# Redesigning a binder for a NUMOD4 domain-containing protein, swap by swap

The target is a NUMOD4 domain-containing protein.

Target sequence: MKHEELNKYITTPVLEGEVWVPIKCWEGIYEISNKGRVKRLSFTRINSNQTSSWEQHYPEAIYRLNLDSSGYPQVCLKFDGRSRRVARCHRLVAEHFLIPPSQDLIQECKNAGLDYVPVEHEDDDTTNPDLRNLRWCSPSFNNKKASSKMDYSFINGSNQVNSKLVEKDVDEILDLLSAGLAQQRIADMFGVKQITISNIKTGRSWAHYTGIKKTPRTRKRKPKSIMEREEINND

Starting binder sequence: MSEIAKRLVSRLVKYAKGEMDPDEVQEEIRNIVRNGDDEAIEEAIELVKSLTDISDEKKEMLERILFGFTGYVDEDSFRFLLQ

Modelled complex:
């Protein structure tokens, strides 16, 4: 994409549905929009020479975007007395408009060698930093999600955090456990937490269906395990 | 007021108290938007404004998240971004 197309709305003060918020650590100086635009707010500077001083007013301005070497729109944030920050627009949008990622997702990324949580573009267009196009993601789900691209971005079936397991899923989970697959990876595949997989393996959940008795003294109360299955799946 | 909006606000309040998985709440908002139920998010904004048991700072955070997905509700609903 050429820079002209990236910045074709640079003179349009407000886009339809655009919302602006202060950029963290740059409050009063810069704002980020849900459309991925960056605004420098108005300010006044004192200019001087040897004999006089005067105020000069700078009106607010929407910053021109540039692409980095990987194709992401970016800006340089700078102001008197502050260290510069080069920031990718899609990360600014995610950091200011998405709910922060869970500790489980942060830990999954750390286990994969990342000190940050990646931000996925749902349309695969790195020049589109619109909030509706962005989601937090993990390295493991990105690869599987890319391979099954039917309408899953609308349905969330394979990546649902709040997924509900059924008997077929439990059968598949047990098969994968028996094959030696790591519990965290199984959890990622079924959109549940690792503790959900551990509970199935140890018989703390689904024991009515699986017959697993690793937690032996509470089995009589398991006739209500169907209700407990739903609660465990939503964890 | 829709049941979608009431459920979303209840879950947002739990999230603000640390009692709800943030990834689940984020996916709920995304599904509402994907289904074209943006009106429910607008209703949720109005309900969040009426809450009395949440600090003004947390209400502003919840409103910012919701406004980002729907855009303007009206000019009065947008003023937290001008503080």
């Amino acid at each position: 994409m050429k820079h002209e197309e990236l910045n074709k709305y640079i003179t349009t003060p407000v886009l339809e549905g655009e919302v602006w918020v202060p950029i963290k650590c740059w409050e009063g100086i810069y704002e980020i929009s849900n459309k991925g635009r960056v605004k420098r707010l108005s300010f006044t500077r004192i200019n001087s020479n040897q004999t006089s001083s005067w105020e000069q007013h700078y009106p607010e301005a929407i910053y021109r975007l540039n692409l980095d070497s990987s194709g992401y729109p970016q800006v340089c944030l700078k102001f008197d007395g502050r260290s510069r920050r080069v920031a990718r627009c899609h990360r600014l949008v995610a950091e200011h408009f998405l709910i922060p990622p869970s500790q489980d997702l942060i830990q999954e990324c750390k286990n994969a060698g990342l000190d940050y949580v990646p931000v996925e573009h749902e349309d695969d267009d790195t020049t589109n930093p619109d909030l509706r196009n962005l989601r937090w993601c993990s390295p493991s789900f990105n690869n599987k999600k890319a391979s099954s691209k039917m309408d899953y971005s609308f349905i969330n079936g394979s990546n649902q955090v709040n997924s509900k397991l059924v008997e077929k899923d439990v059968d598949e989970i047990l098969d994968l456990l028996s094959a030696g697959l790591a519990q965290q990876r199984i959890a990622d595949m079924f959109g549940v937490k690792q503790i959900t997989i551990s509970n199935i393996k140890t018989g703390r959940s689904w024991a009515h269906y699986t017959g697993i008795k690793k937690t032996p003294r509470t089995r009589k109360r398991k006739p209500k395990s169907i209700m407990e299955r739903e609660e465990i799946n939503n964890d | 007021m829709s049941e979608i909006a009431k459920r979303l606000v209840s879950r947002l309040v739990k999230y603000a108290k640390g009692e709800m998985d943030p990834d689940e709440v984020q996916e709920e908002i995304r599904n509402i938007v994907r289904n074209g139920d943006d009106e429910a998010i607008e209703e949720a904004i109005e309900l969040v404004k009426s809450l009395t048991d949440i600090s003004d700072e947390k209400k502003e955070m919840l409103e910012r998240i919701l406004f980002g997905f729907t855009g303007y509700v009206d000019e009065d609903s947008f003023r937290f971004l001008l503080q």

Everything below is computed, not measured: the structures are models, and each verdict on binding is a prediction read from how favorable the model judges the interface to be.

## E to A at position 27

The first candidate changed one residue on the binder's second helix. In the starting design, E27 formed a salt bridge with the target's R135, pairing a negative side chain with a positive one. Alanine is small and uncharged.

Affinity annotation for E27A: a predicted decline from the starting design, which stayed the best design so far. A27 made no lasting contact with the target, and the binder shifted in its pose. The likely reason is the lost charge pairing with R135.

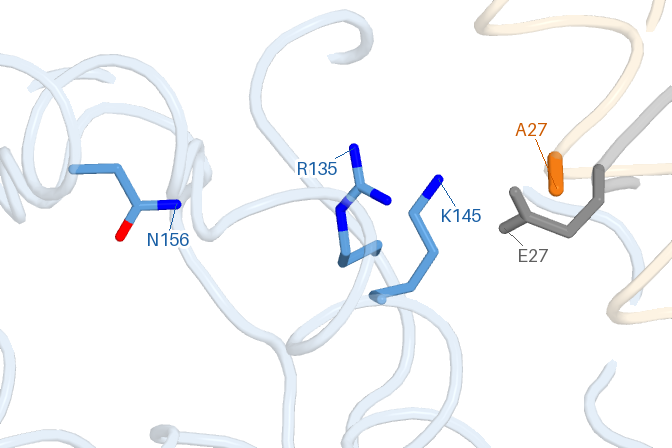
Close-up of E27A, with the old side chain in gray, the new one in orange and target residues including R135 and K145 in blue. Throughout, dashed lines are the polar contacts of just the one model drawn; the text counts only contacts that most of the models share.

## E to R at position 27

The next candidate returned to the same glutamate and its salt bridge with the target's R135, this time reversing the charge instead of removing it.

Substitution set E27R, standing against the best design so far: predicted to underperform it, so it was not kept. R27 found no lasting partner on the target, and the pose shifted again. Two arginines carry like charges and cannot form a salt bridge, which probably explains the loss. It also fits the alanine result, since neither replacement offers R135 a negative charge.

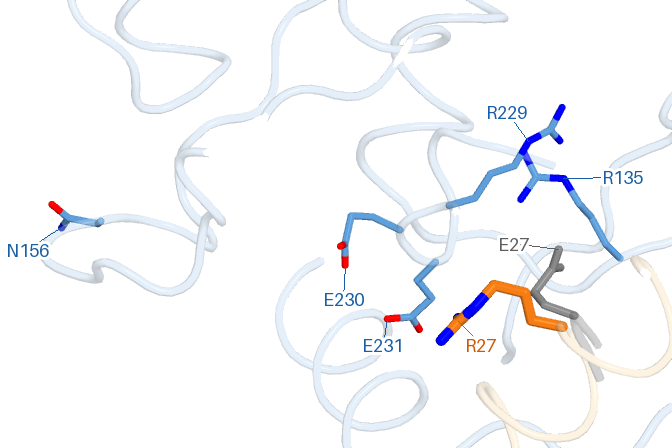
Close-up of E27R, with the target's R135, N156 and R229 among the residues drawn.

## D to Q at 21, Q to W at 26, R to D at 34

This candidate carried three swaps on and just before helix 2. D21, in the loop, only grazed the target's S102. Q26 lay against L98 and I99 and hydrogen-bonded to the backbone of I99. R34 formed a salt bridge with the target's E122, although it also sat near R135, a like charge.

The short version for D21Q, Q26W and R34D: likely much worse predicted binding, and the starting design stood. The model could not place this variant with confidence, so there are no new contacts to interpret. Putting aspartate where arginine had faced E122 would set negative against negative, a plausible contributor, but the three swaps cannot be separated.

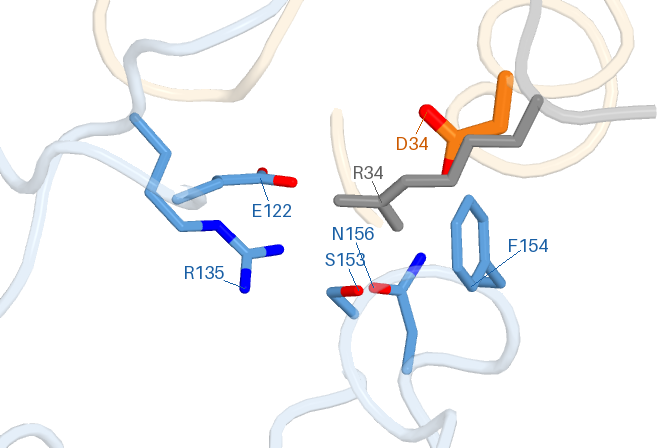
Close-up of R34D, with the variant laid onto the earlier design's pose and the target's E122 and R135 among the residues drawn.

## G to R at 68, F to N at 69, G to Y at 71

The next three swaps fell on helix 4. The backbone of G68 hydrogen-bonded to the target's N34. F69 rested on L98 and L131, and its backbone hydrogen-bonded to R132. G71 made slight contact with G17 and V19.

After G68R, F69N and G71Y, the binder is predicted to bind far more loosely, so this candidate was dropped. Its placement was again too uncertain to read contacts from. One likely factor is the exchange of a greasy aromatic ring for a polar asparagine beside two leucines, though the two bulky replacements for glycine may matter as much.

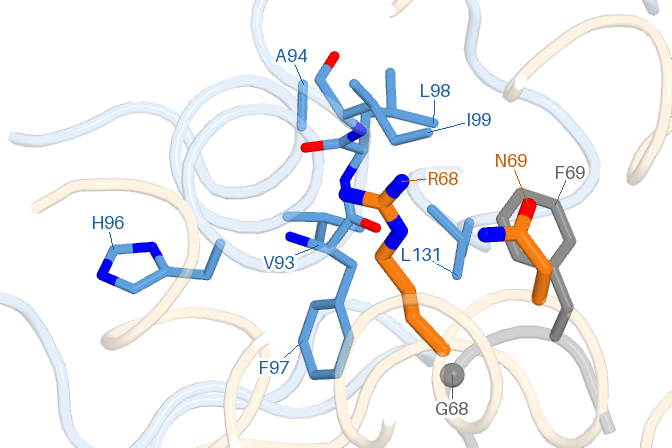
Close-up of G68R and F69N, with the variant laid onto the earlier design's pose and the target's L98, I99 and L131 among the residues drawn.

## D to E at 23, Y to L at 72, D to S at 74

D23, on helix 2, hydrogen-bonded to both the side chain and the backbone of the target's S102 and lay against that residue. Y72 and D74, in the loop after helix 4, had no lasting contact with the target.

Affinity annotation for D23E, Y72L and D74S: a predicted improvement over the starting design, making this the best design so far. E23 kept both hydrogen bonds to S102 and also reached L105, as its longer side chain might allow. L72 and S74 still touched nothing. The pose shifted: K6 gained a hydrogen bond to the backbone of the target's M189, while R30 lost its salt bridge with E122 and D38 lost its own with R132. The contacts do not show which swap mattered most.

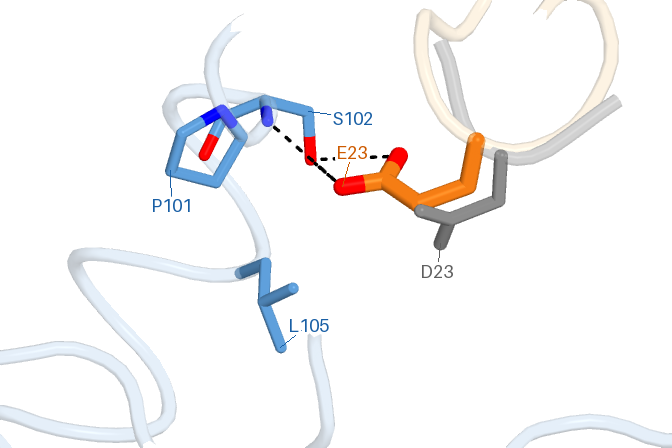
Close-up of D23E, with the old binder laid onto the new pose and the target's P101, S102 and L105 drawn.

## R to F at position 64

R64 sits on helix 4, where it lay along the target's V21 and F97 and hydrogen-bonded to the backbone of H96. Phenylalanine offers a ring but nothing that can make that hydrogen bond.

Substitution set R64F was predicted to underperform the best design so far, which remained in place. F64 still covered V21 and F97, but the bond to H96 was gone. The pose also shifted, and K6 lost its hydrogen bond to M189. Losing the polar contact while keeping the greasy ones probably accounts for the decline.

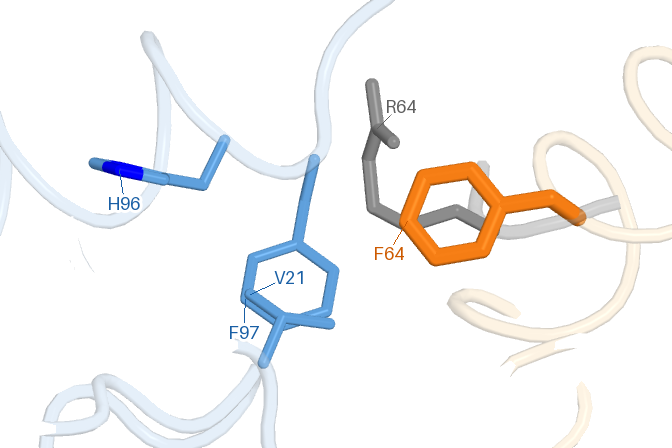
Close-up of R64F, with the target's V21, H96 and F97 drawn.

## E to Y at 19, E to G at 23, D to R at 53

E19, in the loop before helix 2, sat near the target's D175, a like charge. E23 held S102 through two hydrogen bonds and touched L105. D53, in the loop between helices 3 and 4, paired backbone to backbone with A179 and lay against A179 and G180.

The short version for E19Y, E23G and D53R: likely much worse predicted binding, so the candidate was set aside. Y19 and G23 had no lasting contact, while R53 kept the backbone pairing and added S178. Glycine has no side chain with which to hold S102, a likely part of the problem. R53 kept its contacts, but its share in the result cannot be isolated.

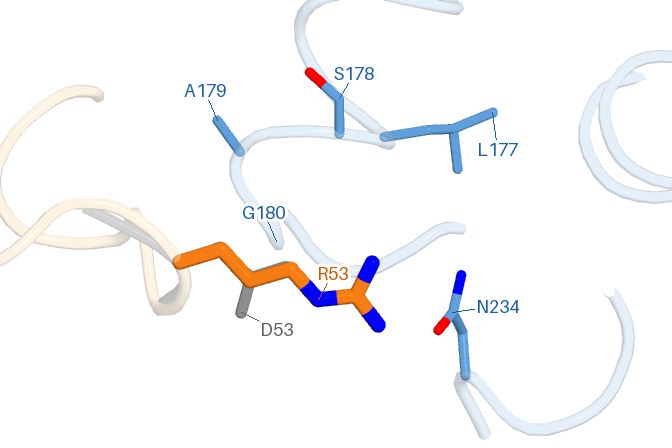
Close-up of D53R, with the target's S178, A179 and G180 among the residues drawn.

## S to A at 10, D to E at 21, N to H at 35

S10, on helix 1, lay against the target's E172 and hydrogen-bonded to D175. D21 and N35 made no lasting contact.

After S10A, D21E and N35H, the binder is predicted to bind far more loosely, and the best design so far was unchanged. A10 lost both of its contacts. E21 came close to the target's D104, another negative charge, and H35 remained idle. R30 regained its salt bridge with E122, but K6 lost its bond to M189. Alanine cannot replace serine's hydrogen bond to D175, which may explain part of the drop.

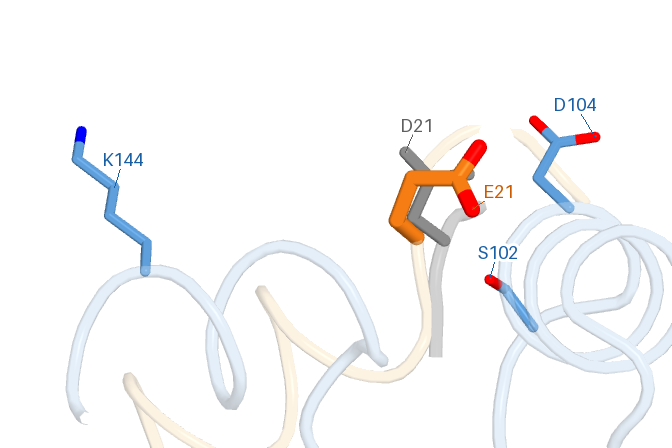
Close-up of D21E, with the target's S102, D104 and K144 drawn.

## M to E at position 61

M61, on helix 4, rested against the target's P100. Glutamate is of similar length but carries a negative charge.

Affinity annotation for M61E: a large predicted decline from the best design so far, which was retained. E61 made only slight contact with P100, and nearby I65 lost its contact with the target's L98. A charged group is a poor match for a nonpolar proline, which is the likely reason.

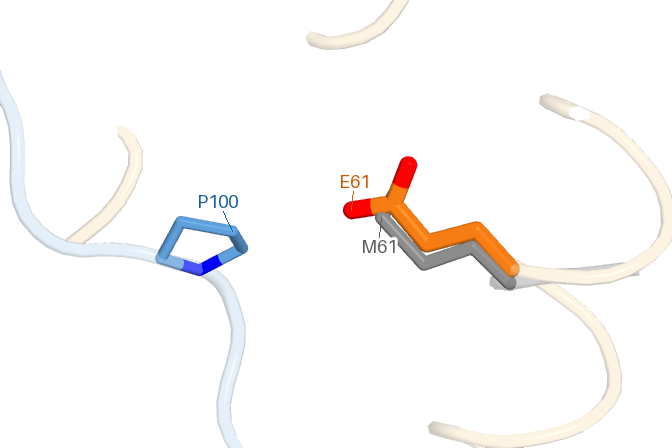
Close-up of M61E, with the target's P100 drawn.

## I to R at position 54

I54 sits in the loop between helices 3 and 4, where its greasy side chain lay against the target's A179.

Substitution set I54R, standing against the best design so far: predicted to underperform it by a wide margin, and not adopted. The variant had no reliable placement, so its contacts cannot be read. A long, charged arginine is probably unsuited to a spot where a nonpolar side chain had met a small alanine.

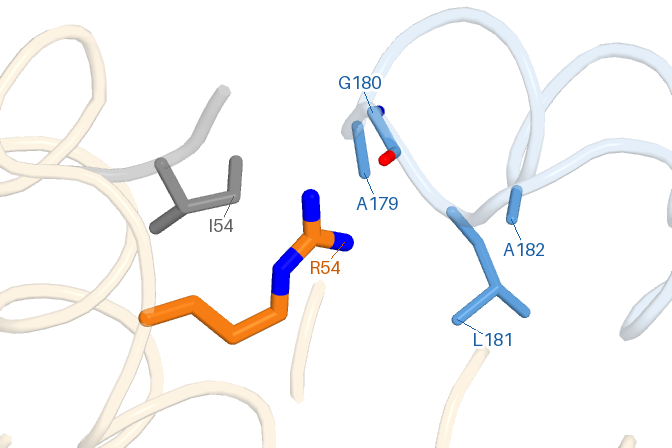
Close-up of I54R, with the variant laid onto the earlier design's pose and the target's A179, G180, L181 and A182 drawn.

## S to T at position 10

Position 10 on helix 1 came up again, this time alone. S10 still touched the target's E172 and hydrogen-bonded to D175. Threonine keeps the hydroxyl and adds a methyl group.

The short version for S10T: likely worse predicted binding, so serine stayed. T10 lay against E172 and L176 but lost the hydrogen bond to D175. K17 picked up a salt bridge with D175 and a hydrogen bond to S178, while L47 lost its contact with M189. The missing bond from position 10 is the likeliest cause, even though K17 now engaged D175.

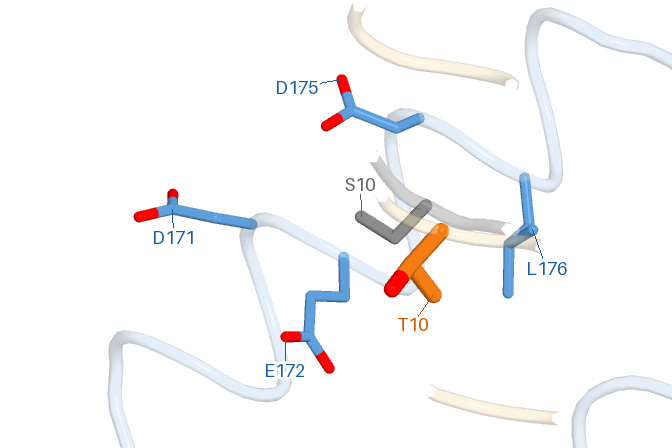
Close-up of S10T, with the target's D171, E172, D175 and L176 drawn.

## E to G at position 75

E75 sits in the loop after helix 4 and had no lasting contact with the target. Glycine removes its side chain and its charge.

After E75G, the binder is predicted to bind more tightly, and this became the best design so far. G75 paired backbone to backbone with the target's E18. Elsewhere, D38 regained its salt bridge with R132, S50 hydrogen-bonded to R185 and I65 reached F97, while R30 lost a hydrogen bond to the backbone of R132. With no side chain in the way, the loop may simply approach E18 more easily.

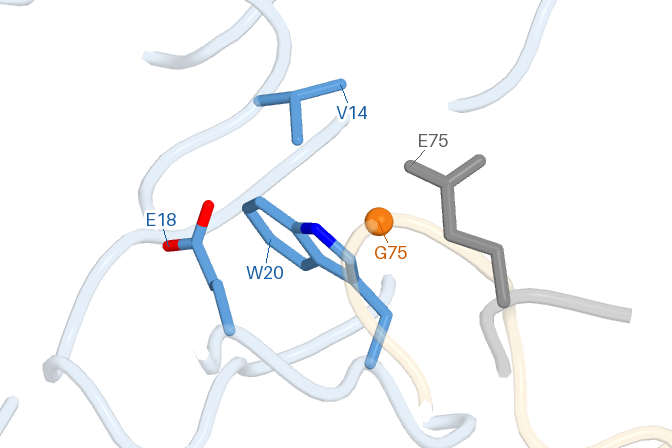
Close-up of E75G, with the old binder laid onto the new pose and the target's V14, E18 and W20 drawn.

## F to M at position 67

F67, on helix 4, made slight contact with the target's V19. Methionine is also nonpolar, but it is flexible and has no ring.

Affinity annotation for F67M: a predicted improvement over the best design so far, whose place it took. M67 settled more fully against V19, and the pose shifted. L72 now reached the target's N34, K35 and L131. In exchange, D38 lost its salt bridge with R132, and F69 lost both its contact with that residue and its backbone hydrogen bond to it. A flexible nonpolar chain may fit V19 better than a rigid ring.

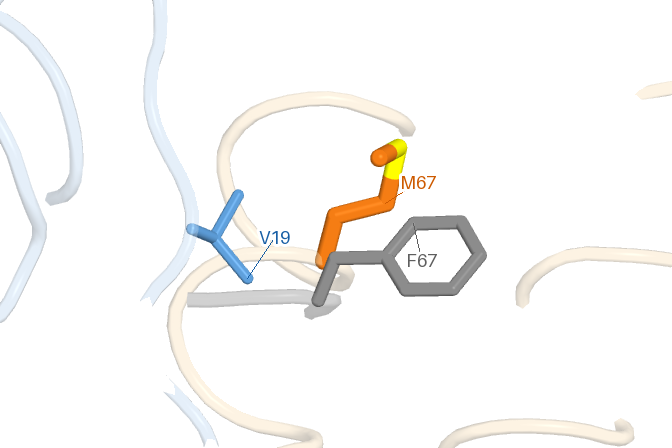
Close-up of F67M, with the target's V19 drawn.

## D to V at position 76

D76, in the loop after helix 4, had no lasting contact with the target. Valine replaces its charge with a small greasy side chain.

Substitution set D76V was predicted to match the best design so far, so the aspartate was retained. The backbone of V76 gained a hydrogen bond to the target's R132, yet the prediction hardly moved. The contacts do not explain why this brought no benefit.

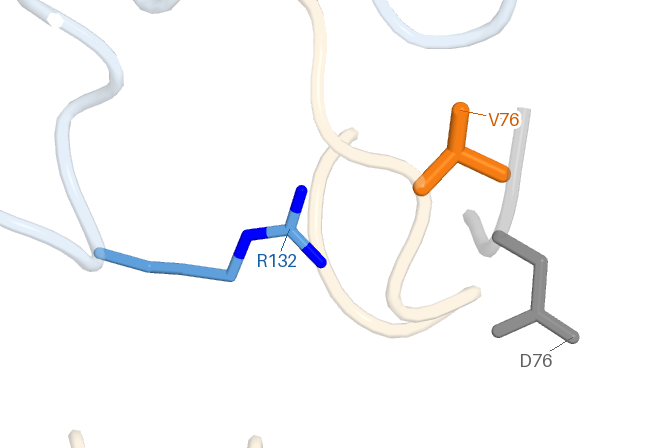
Close-up of D76V, with the target's R132 drawn.

## V to F at 9, P to F at 22, T to M at 52

V9, on helix 1, grazed the target's L176. P22, at the start of helix 2, lay against S102. T52, in the loop after helix 3, paired backbone to backbone with A179 and hydrogen-bonded to the backbone of G180.

The short version for V9F, P22F and T52M: likely much worse predicted binding, and none of the three was kept. F22 spread over I99, P100, P101, S102, L105 and W136, but F9 and M52 held nothing, and the binder took up a different pose. Methionine cannot replace threonine's hydrogen bond to G180, a probable contributor. Broad new contact at position 22 did not rescue the set.

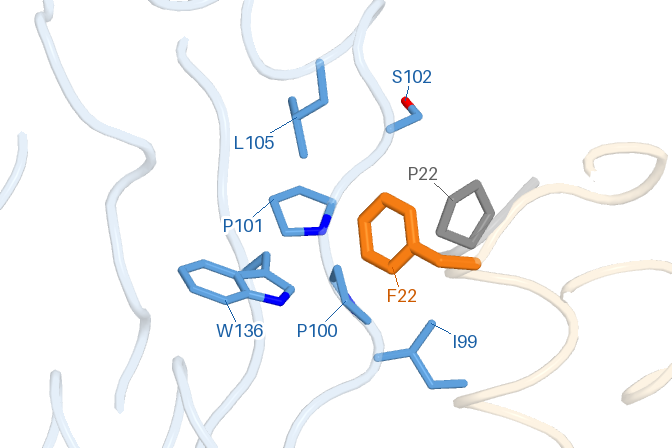
Close-up of P22F, with the target's I99, P100, P101, S102, L105 and W136 drawn.

## I to L at 41, D to E at 53, F to W at 69

I41, on helix 3, had no lasting contact with the target. D53 paired through its backbone with A179 and lay against A179 and G180. F69, on helix 4, rested on L131.

After I41L, D53E and F69W, the binder is predicted to bind more tightly, and the set was carried forward as the best design so far. W69 hydrogen-bonded to the backbone of the target's F97 and covered L98, L131 and R132. E53 kept its earlier contacts and added S178, while L41 still touched nothing. I29 also reached I99, though R34 lost its salt bridge with E122. Tryptophan's larger ring, which can also hydrogen-bond, is a likely contributor, but no candidate tested it alone.

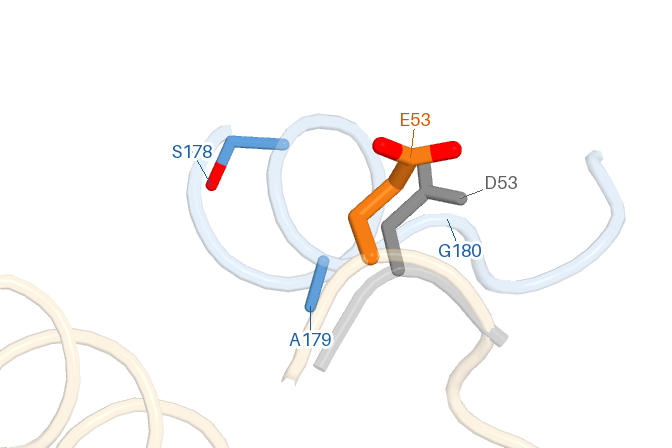
Close-up of D53E, with the target's S178, A179 and G180 drawn.

## F to A at position 78

F78, in the loop near the end of the chain, made slight contact with the target's K35, N128 and D130. Alanine removes the ring.

Affinity annotation for F78A: no predicted departure from the best design so far, so F78 stayed. A78 touched nothing. S10 lost its contact with D175, the backbone of D76 its hydrogen bond to R132, and R79 its salt bridge with D125. The ring's weak hold may explain why removing it cost little, but the contacts do not show why the other losses went unpunished.

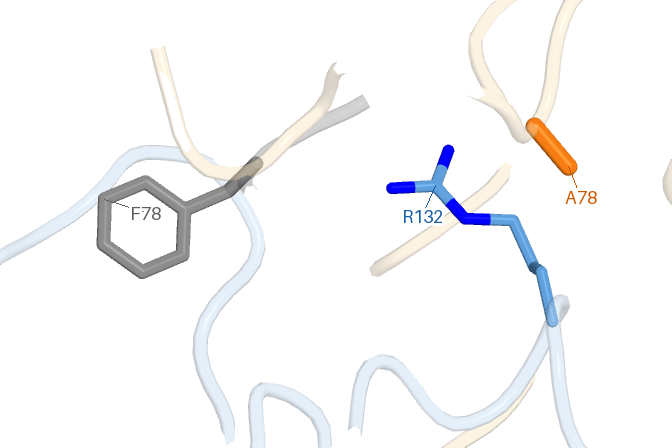
Close-up of F78A, with the old binder laid onto the new pose and the target's R132 drawn.

## R to K at position 30

R30, on helix 2, hydrogen-bonded to the backbone of the target's L134 and lay against R135 despite their like charges. Lysine keeps the positive charge on a different end group.

Substitution set R30K, standing against the best design so far: predicted to match it, and arginine was kept. K30 held on to L134 and formed a salt bridge with E122, but E27 lost its own with R135. One charge pair gained for one lost may be why the prediction stayed level.

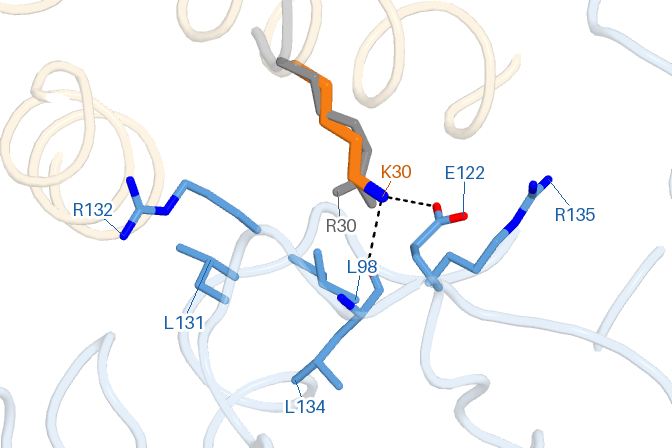
Close-up of R30K, with the target's E122, L134 and R135 among the residues drawn.

## The final design

The overall best was the candidate that brought in I41L, D53E and F69W, on top of the earlier D23E, Y72L, D74S, E75G and F67M. It is predicted to bind far better than the starting design.

Final binder sequence: MSEIAKRLVSRLVKYAKGEMDPEEVQEEIRNIVRNGDDEALEEAIELVKSLTEISDEKKEMLERILMGWTGLVSGDSFRFLLQ

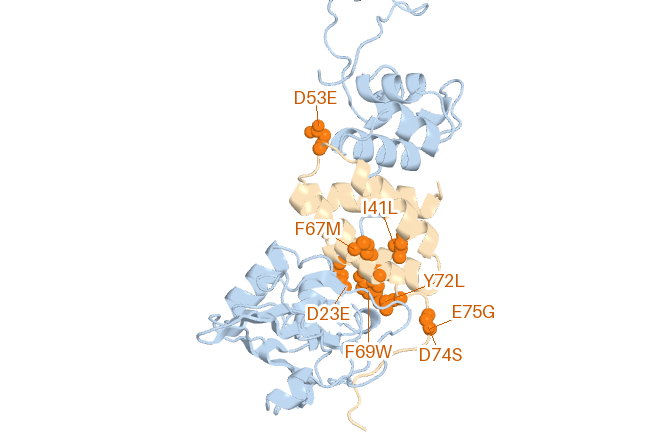
The whole final complex, with the target in pale blue, the binder in pale orange and the side chains that differ from the start shown as orange spheres.

## What this target wants from a binder

The predictions favor a negative side chain at position 27, facing the target's R135. Both replacements tried alone were worse, although the lysine candidate at position 30 held level without that salt bridge. Position 30 itself seems to accept either positive residue.

Position 10 favors serine, with its hydrogen bond to D175; threonine alone was worse, and alanine failed as part of a set. Position 64 favors arginine, which combines nonpolar contact with a hydrogen bond to the backbone of H96.

Nonpolar side chains suit positions 61 and 54, against P100 and A179, where a charge was predicted to be very costly. At position 67, methionine was favored over phenylalanine, though its contact with V19 did not persist in the final model. A large aromatic looks suitable at position 69, beside L98 and L131: tryptophan came with a gain and asparagine with a large loss, both in sets.

Other lessons are also tied to sets. Glutamate at position 23 looks useful for holding S102, and glycine there looks risky. Threonine at position 52 is probably worth keeping for its bond to G180. Glutamate at position 53 accompanied a gain, while arginine accompanied a loss despite similar contacts.

In the loop after helix 4, glycine was favored at position 75, while positions 76 and 78 tolerated change. The main things to avoid are charges against the nonpolar patches, the loss of side chains that hold the target's backbone, and the assumption that more contact always means a better prediction.